# Substitutions in a minibinder against a Romanomermis culicivorax CPG4 domain-containing protein

Target, the CPG4 domain-containing protein (possibly a single domain of it): MQGNTGNSQSIVDTAYKPSSKCLNQCPAENFKTMVLGSFSMLEFMCISHNKEAKKEFPCLNKIHQETQKICDPKCQFYKQAIKKWESLRMTPEIVHDKFDELAQIFSKSCSYEKCEKNCSSTVIINNCGNDGKSFMDSFWRSMLESLNNTTMVANMILTDSGSRGRRFPLCLN

Starting binder: SPFRMIVFLITRLVIVLLIYKRKDPKIYEKAKKHLKIAIKAYIALLEKSDDPEKEKLKKRFRELYNAI

In silico complex, binder last:
């Protein structure tokens, strides 16, 4: 299936806007959380923070390789969960069969992104100013909220399905 | 990289969908439709980007797309 939408406004019109209209007509809270999570980057960049994104994202994108080169070695300790994720197959049985490994991936991916955010702060300020740093902090905060809301849905389903005591960890600030 | 954070978020959503498939297939089918649309949109945006991990992240998005 080829999804060729053209530019970012075309993607907003063909993907986000139709899904957003469904939210207004669909009262189920867990479904609403999943649709909002699916489109969270597009909504942030193209709708709610579009002016800031247009101003700040070109510089942040320009320095991404330099930032990664500086910070990946410093954050290597947390990368094990990411490499382990690359080897896991996403099957219908994965939550039952690999719960502990998934929980580690949830936790370690949060730690990795926090490490990268903290390490990159100086590079971002020096190259893109305090406004660039503020925009990136807002993006990370929005994405952490989406990650945690999605995790809470998973945990509610696990609780409703039995008394196994299995809970995925939330991302802490 | 915003795309790396999005891959982690989409991973969580796929896991939620896999749990829902057994509990409520109607919610599963509706949410799957929207998630697949979103994944395709992120692949298209990633294709136009300079992300140094572009090919690796595209592979992960495709795996996630095909898992549901």
């Amino acid at each position: 299936m080829q999804g060729n939408t053209g530019n970012s406004q075309s993607i907003v019109d063909t993907a986000y806007k139709p899904s957003s209209k469904c939210l207004n007509q669909c009262p189920a809270e867990n479904f609403k959380t999943m649709v909002l999570g699916s489109f969270s980057m597009l909504e942030f960049m193209c709708i709610s923070h579009n002016k800031e994104a247009k101003k700040e994202f070109p510089c942040l994108n320009k320095i991404h390789q330099e930032t990664q080169k500086i910070c990946d070695p410093k954050c290597q300790f947390y990368k094990q969960a990411i490499k382990k994720w690359e080897s896991l197959r996403m099957t219908p049985e994965i939550v039952h069969d690999k719960f502990d490994e998934l929980a580690q991936i949830f936790s370690k991916s949060c730690s990795y992104e926090k490490c990268e955010k903290n390490c990159s702060s100086t590079v971002i300020i020096n190259n893109c100013g305090n406004d660039g740093k503020s925009f990136m902090d807002s993006f990370w905060r929005s994405m952490l909220e989406s990650l945690n809301n999605t995790t809470m849905v998973a945990n509610m389903i696990l609780t409703d399905s039995g008394s196994r005591g299995r809970r995925f960890p939330l991302c802490l600030n | 990289s915003p795309f790396r954070m999005i891959v982690f978020l989409i991973t969580r959503l796929v896991i939620v969908l896999l749990i829902y498939k057994r509990k409520d297939p109607k919610i599963y089918e509706k949410a799957k439709k929207h998630l697949k649309i979103a994944i395709k949109a992120y692949i298209a945006l990633l294709e136009k980007s300079d992300d140094p991990e572009k090919e690796k992240l595209k592979k992960r998005f495709r795996e996630l797309y095909n898992a549901i």

All structures and binding changes here came from computational predictions of the interface, not from measurements.

## Trial 1: R4Y+A44N

R4Y+A44N was predicted to be neutral against the starting binder, the initial reference. On binder helix 1, Y4 gave up the arginine's salt bridge to target E113 and rested against target W85 and Y112. Aromatic contact may have offset the lost charge pair. N44, on helix 2, only grazed target I11. Neither substitution was kept.

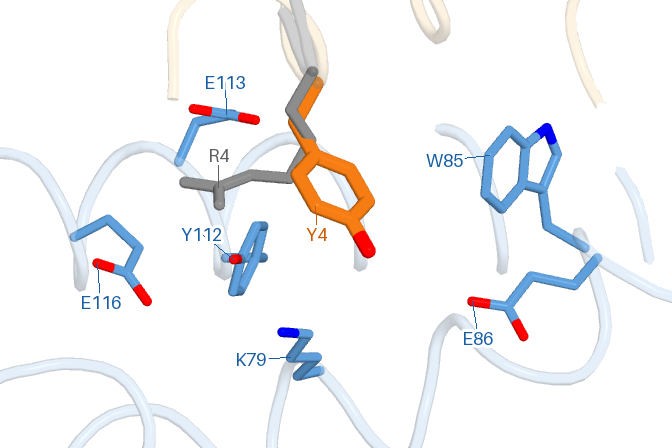
R4Y near target W85, Y112 and E113, with the old side chain gray, the new one orange and target residues blue. Throughout, dashed lines are the polar contacts of just the one model drawn; only those that persist from model to model count as bonds in the text.

## Trial 2: H34D+E53D

H34D+E53D came out behind in the prediction and was dropped. H34, on binder helix 2, had hydrogen-bonded to target S19 and touched F31 and V35. The shorter, charged aspartate retained only V35, and the binder settled into a different position. Since loop residue 53 made little contact in either form, losing the histidine was the likelier cause.

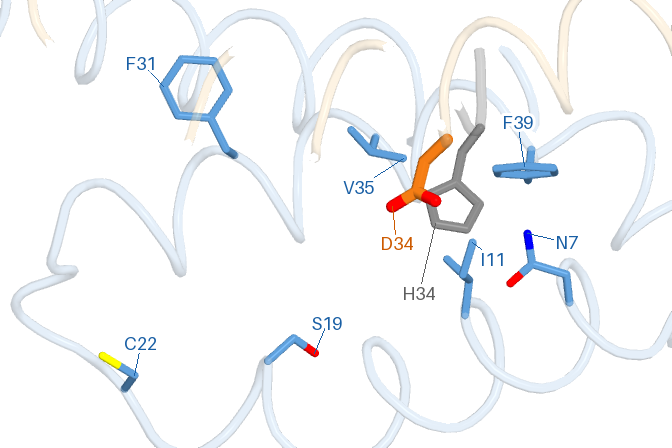
H34D with target S19, F31 and V35.

## Trial 3: I27E+A31L+R60K

The modelled interface improved with I27E+A31L+R60K. On binder helix 2, E27 reached target F31, whereas the isoleucine had had no consistent partner. L31 met target F31 and M34 as the alanine had, perhaps filling that hydrophobic patch more fully. On helix 3, K60 preserved the contact with target W85 and added a hydrogen bond to the E86 backbone. Their separate contributions were unresolved, and all three entered the reference.

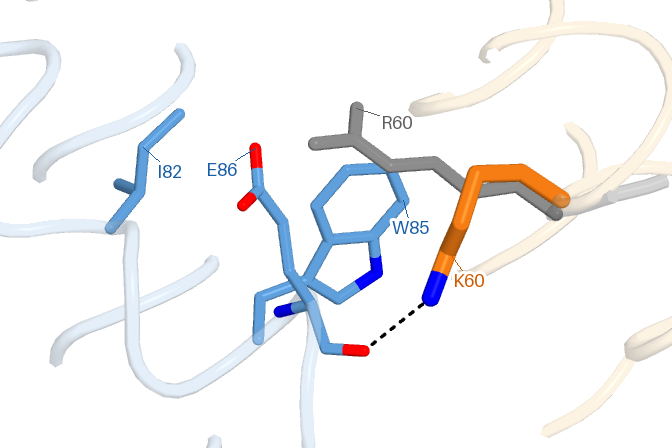
R60K beside target I82, W85 and E86.

## Trial 4: R22G+K48E

Predicted affinity was essentially unchanged by R22G+K48E. Binder R22, on helix 1, had only brushed target P92 and E93, and glycine lost even that. On helix 2, K48E loosened a contact with target N7. Both positions seemed peripheral in this complex, and the reference stayed as it was.

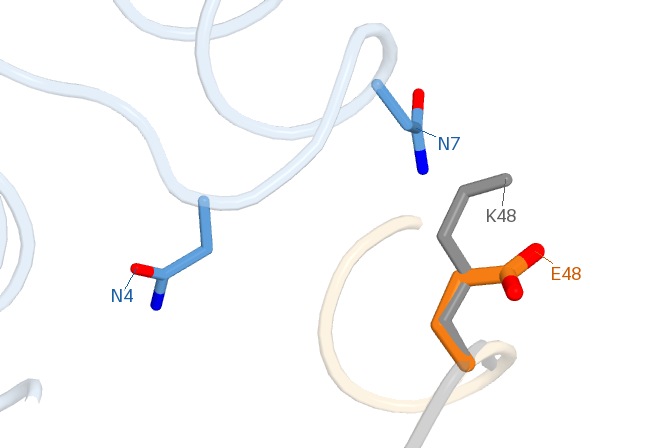
K48E near target N4 and N7.

## Trial 5: F3R+F8H

F3R+F8H made no real difference to the prediction and was not retained. Position 3 of binder helix 1 moved from target M41 to M1. F8 had lain among target I82, W85, S109, Y112 and E113, while H8 kept W85 and E113 and hydrogen-bonded to the latter. That polar bond may have compensated for the smaller contact surface.

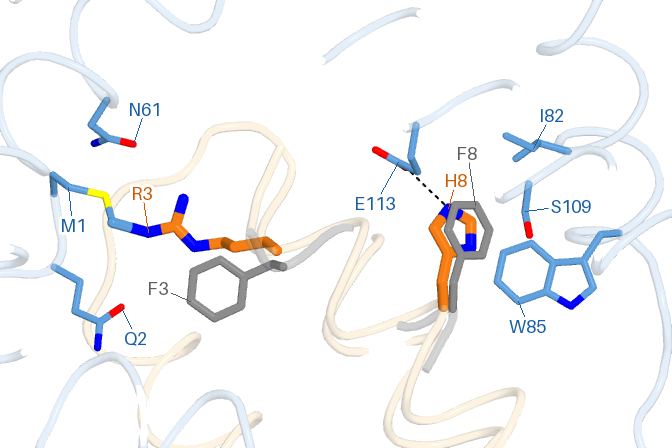
F8H and F3R with target M1, I82, W85, S109 and E113.

## Trial 6: F3L+I19R+E63D

F3L+I19R+E63D was predicted to be strongly deleterious and was discarded. Binder L3 still touched target M41, and position 63 on helix 3 had hardly been engaged. The conspicuous change was on helix 1, where I19 had sat against target V95 and I157. Arginine lost I157 and formed hydrogen bonds with target S161 and S163. These may have been poor compensation for putting a charge in a hydrophobic site, although I19R was not tested alone.

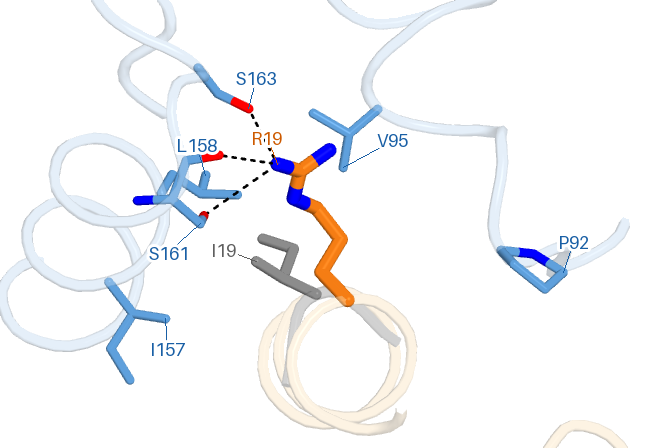
I19R among target V95, I157, L158, S161 and S163.

## Trial 7: K30L+D51K

With K30L+D51K, the prediction stayed about level. L30, on binder helix 2, leaned on target F31 just as the lysine had. In the loop, K51 traded a faint contact with target H64 for a hydrogen bond to N61, an exposed kind of bond that often adds little because water competes for it. The reference was unchanged.

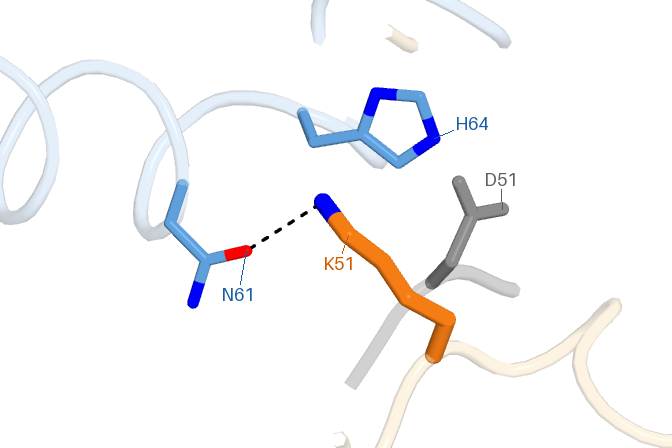
D51K with target N61 and H64.

## Trial 8: K21L+Y42F+K56R

Predicted affinity was lower for K21L+Y42F+K56R, so the set was not kept. Binder position 21 stayed clear of the target, and R56 preserved the salt bridge to target E86. On helix 2, F42 still touched target M41 and L42 but lacked the tyrosine's hydrogen bonds to the backbone of S38, S40 and M41. The missing hydroxyl was therefore the most plausible explanation.

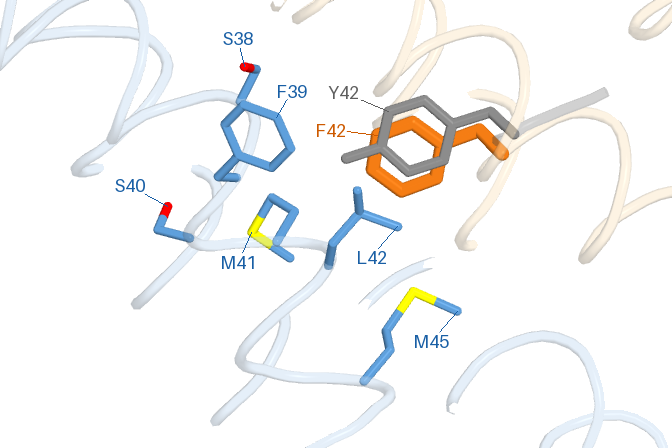
Y42F against the target segment from S38 to M45.

## Trial 9: I6L+R12F

I6L+R12F came out far ahead in the prediction and became part of the reference. In the middle of binder helix 1, R12 had hydrogen-bonded to target S109 and the F106 backbone while lying against F106 and L147. F12 gave up those bonds and nestled among target W85, F106, L147, T150, T151 and F168. This largely hydrophobic pocket probably suited an aromatic ring better than a charge that would be costly to bury.

L6 kept target M41 but lost M143, while binder F3 moved onto target M45 and F57. The contacts pointed to F12 as the main contributor, but the two substitutions were never separated.

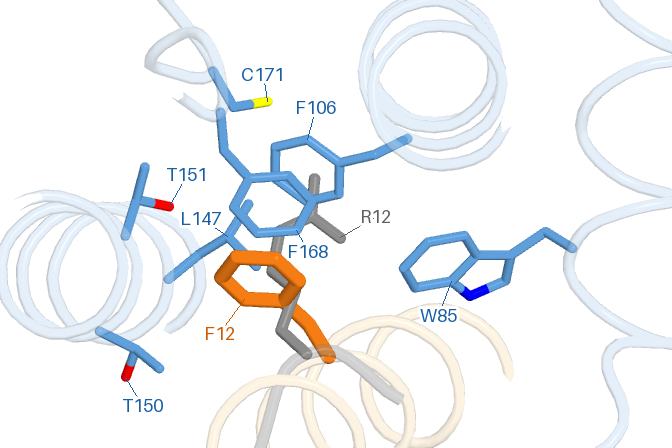
R12F surrounded by target W85, F106, L147, T150, T151 and F168.

## Trial 10: P2D+A38T+E53R

The modelled interface deteriorated sharply with P2D+A38T+E53R, and none was carried forward. At the start of binder helix 1, P2 had fitted against target F57, M136 and F139. Aspartate lost M136 and placed a charge beside the aromatic rings, a likely penalty. T38 kept the alanine's partners, target S38 and F39, though with more bulk to accommodate. In the loop, R53 retained the hydrogen bond to target H64 but lost the one to Q68. Any of these could have contributed.

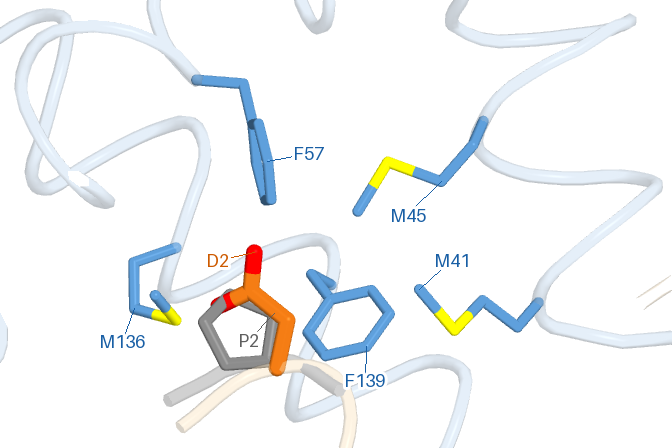
P2D near target F57, M136 and F139.

## Trial 11: Y20H+Y42Q

Y20H+Y42Q was predicted to destabilize the complex substantially and was set aside. Y20, on binder helix 1, had spanned target N30, M34, V153 and I157 and hydrogen-bonded to the F31 backbone. Histidine held on to I157 alone. Q42 lost the tyrosine's backbone hydrogen bonds and its close fit against target M41, L42 and M45. Each tyrosine had combined a broad ring with a hydroxyl, which the replacements apparently could not match, though the cost could not be divided between them.

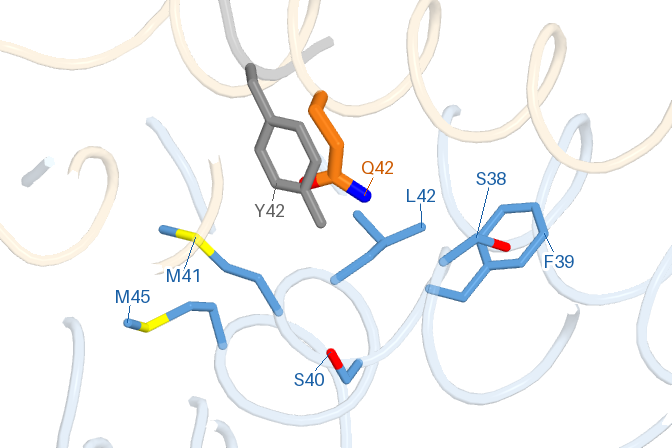
Y42Q with target S38, F39, M41, L42 and M45.

## Trial 12: R4Y+F8H+L35Q

R4Y+F8H+L35Q fell behind the reference in the prediction and was not adopted. Binder Y4 lost the salt bridge to target E113, this time with no firm aromatic contact in exchange. H8 again hydrogen-bonded to E113 but gave up target F106, S109, C110 and L147. On helix 2, Q35 loosened the leucine's contact with target S38.

R4Y and F8H had each appeared in neutral trials. Either they mattered more when combined or in the newer reference, or L35Q was responsible.

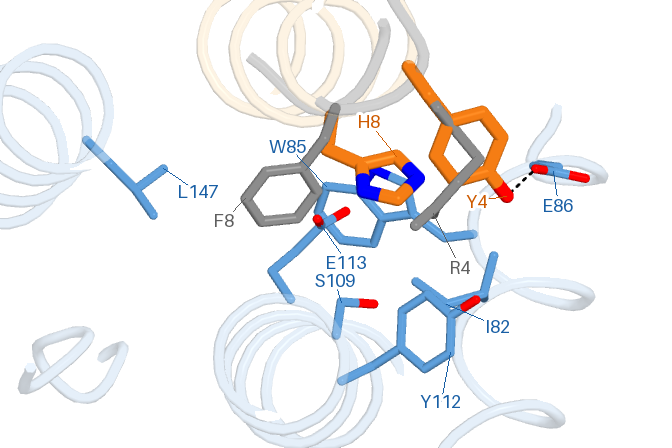
F8H and R4Y near target I82, W85, S109, E113 and L147.

## Trial 13: R4Q+M5A+L13A

R4Q+M5A+L13A was predicted to be deleterious, leaving the reference in place. All three lay on binder helix 1. Q4 lost the salt bridge to target E113. M5 had extended to target K117, M136, F139 and W140, and L13 to M34, G37 and T150, whereas the alanines only skimmed the surface. Lost hydrophobic contact was a reasonable explanation, but it was confounded with the lost charge.

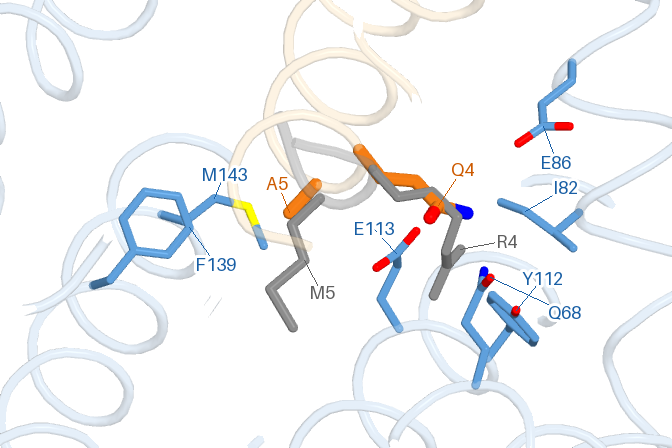
M5A and R4Q with target Y112, E113, F139 and M143.

## Trial 14: E27I+L31A

Predicted affinity dropped with E27I+L31A, which restored two starting residues on binder helix 2 while leaving K60. Both I27 and A31 touched target F31, but A31 lacked the leucine's contact with M34, and binder Y20 lost its hydrogen bond to the F31 backbone. The reversal supported a contribution from E27 and L31 as a pair, without showing which mattered more. Both stayed in the reference.

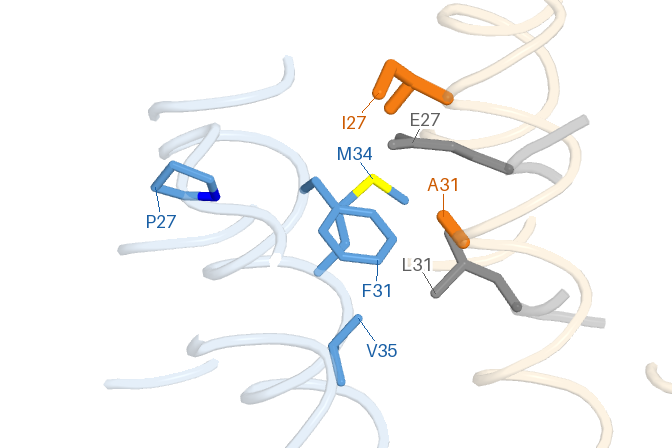
L31A and E27I beside target P27, F31, M34 and V35.

## Trial 15: R4L+Y42F

R4L+Y42F came out far behind in the prediction and was dropped. Binder L4 touched target Y112 and E113 but could not form a salt bridge. F42 lost the backbone hydrogen bonds and slid from target M41, L42 and M45 to S38 and F39. The whole binder repositioned, pulling its P2 away from target F57 and M136. Removing polar anchors from both helices may have allowed this movement.

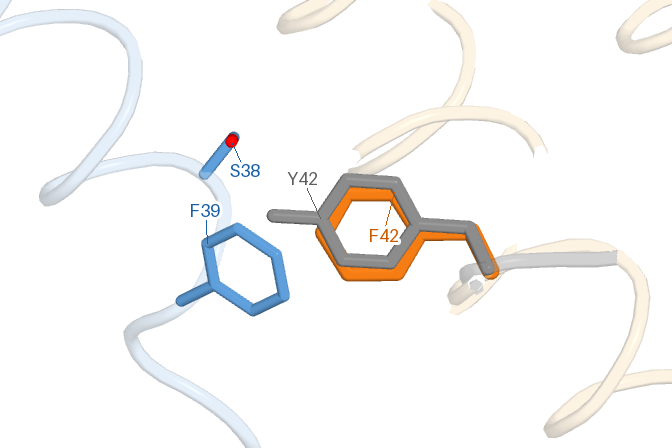
Y42F near target S38 and F39, with the old binder overlaid on the new pose.

## Trial 16: R4L+T11L+L13G

R4L+T11L+L13G made the modelled interface much worse and was not kept. Binder L4 again lacked the salt bridge, and position 11 moved from target W85 to L102. G13 left only a trace of the leucine's contact with target M34, and glycine also tends to weaken helices. The binder again sat differently on the target, with no single substitution identifiable as the cause.

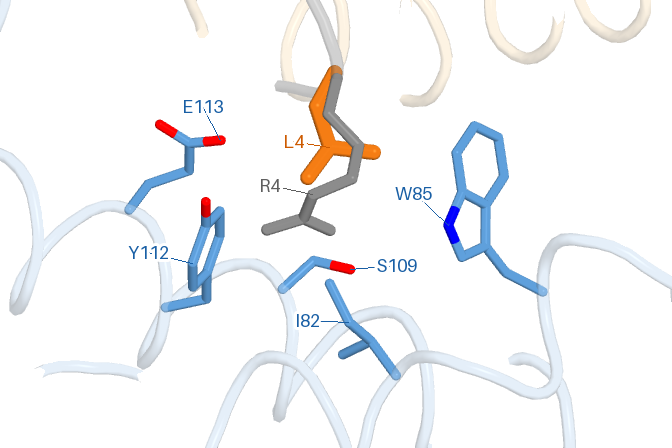
R4L near target W85, S109 and E113, with the old binder overlaid on the new pose.

## The resulting design

The best design overall was the reference from trial 9, carrying I6L+R12F+I27E+A31L+R60K. Its predicted affinity was much higher than that of the starting binder, and its interface was modelled with confidence.

Final sequence: SPFRMLVFLITFLVIVLLIYKRKDPKEYEKLKKHLKIAIKAYIALLEKSDDPEKEKLKKKFRELYNAI

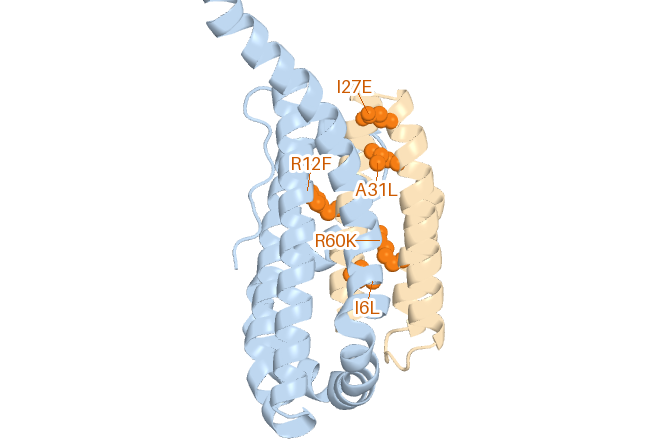
The final complex, with the target pale blue, the binder pale orange and side chains that differ from the start as orange spheres.

## What this target wants from a binder

The predictions favored a largely hydrophobic face on binder helix 1, centered on an aromatic F12 in the pocket lined by target W85, F106, L147 and F168. Around it, they favored nonpolar P2 and M5 near target F139, L13 against M34 and I19 against V95 and I157. F8 lay beside the pocket, with histidine tolerated only in an earlier background. On helix 2, the E27 and L31 pair was preferred beside target F31 and M34.

The favored polar contacts were the target backbone hydrogen bonds of binder Y20 and Y42, and, less certainly, the salt bridge from R4 to target E113. Every design replacing Y42 came out behind. Binder positions 22, 30, 44, 48 and 51 appeared tolerant of the substitutions tried.

The predictions argued against charges at binder positions 2, 12 and 19, smaller side chains at 5 and 13, and replacing Y20, H34 or Y42. Because every trial combined substitutions, these position-by-position preferences remained inferences.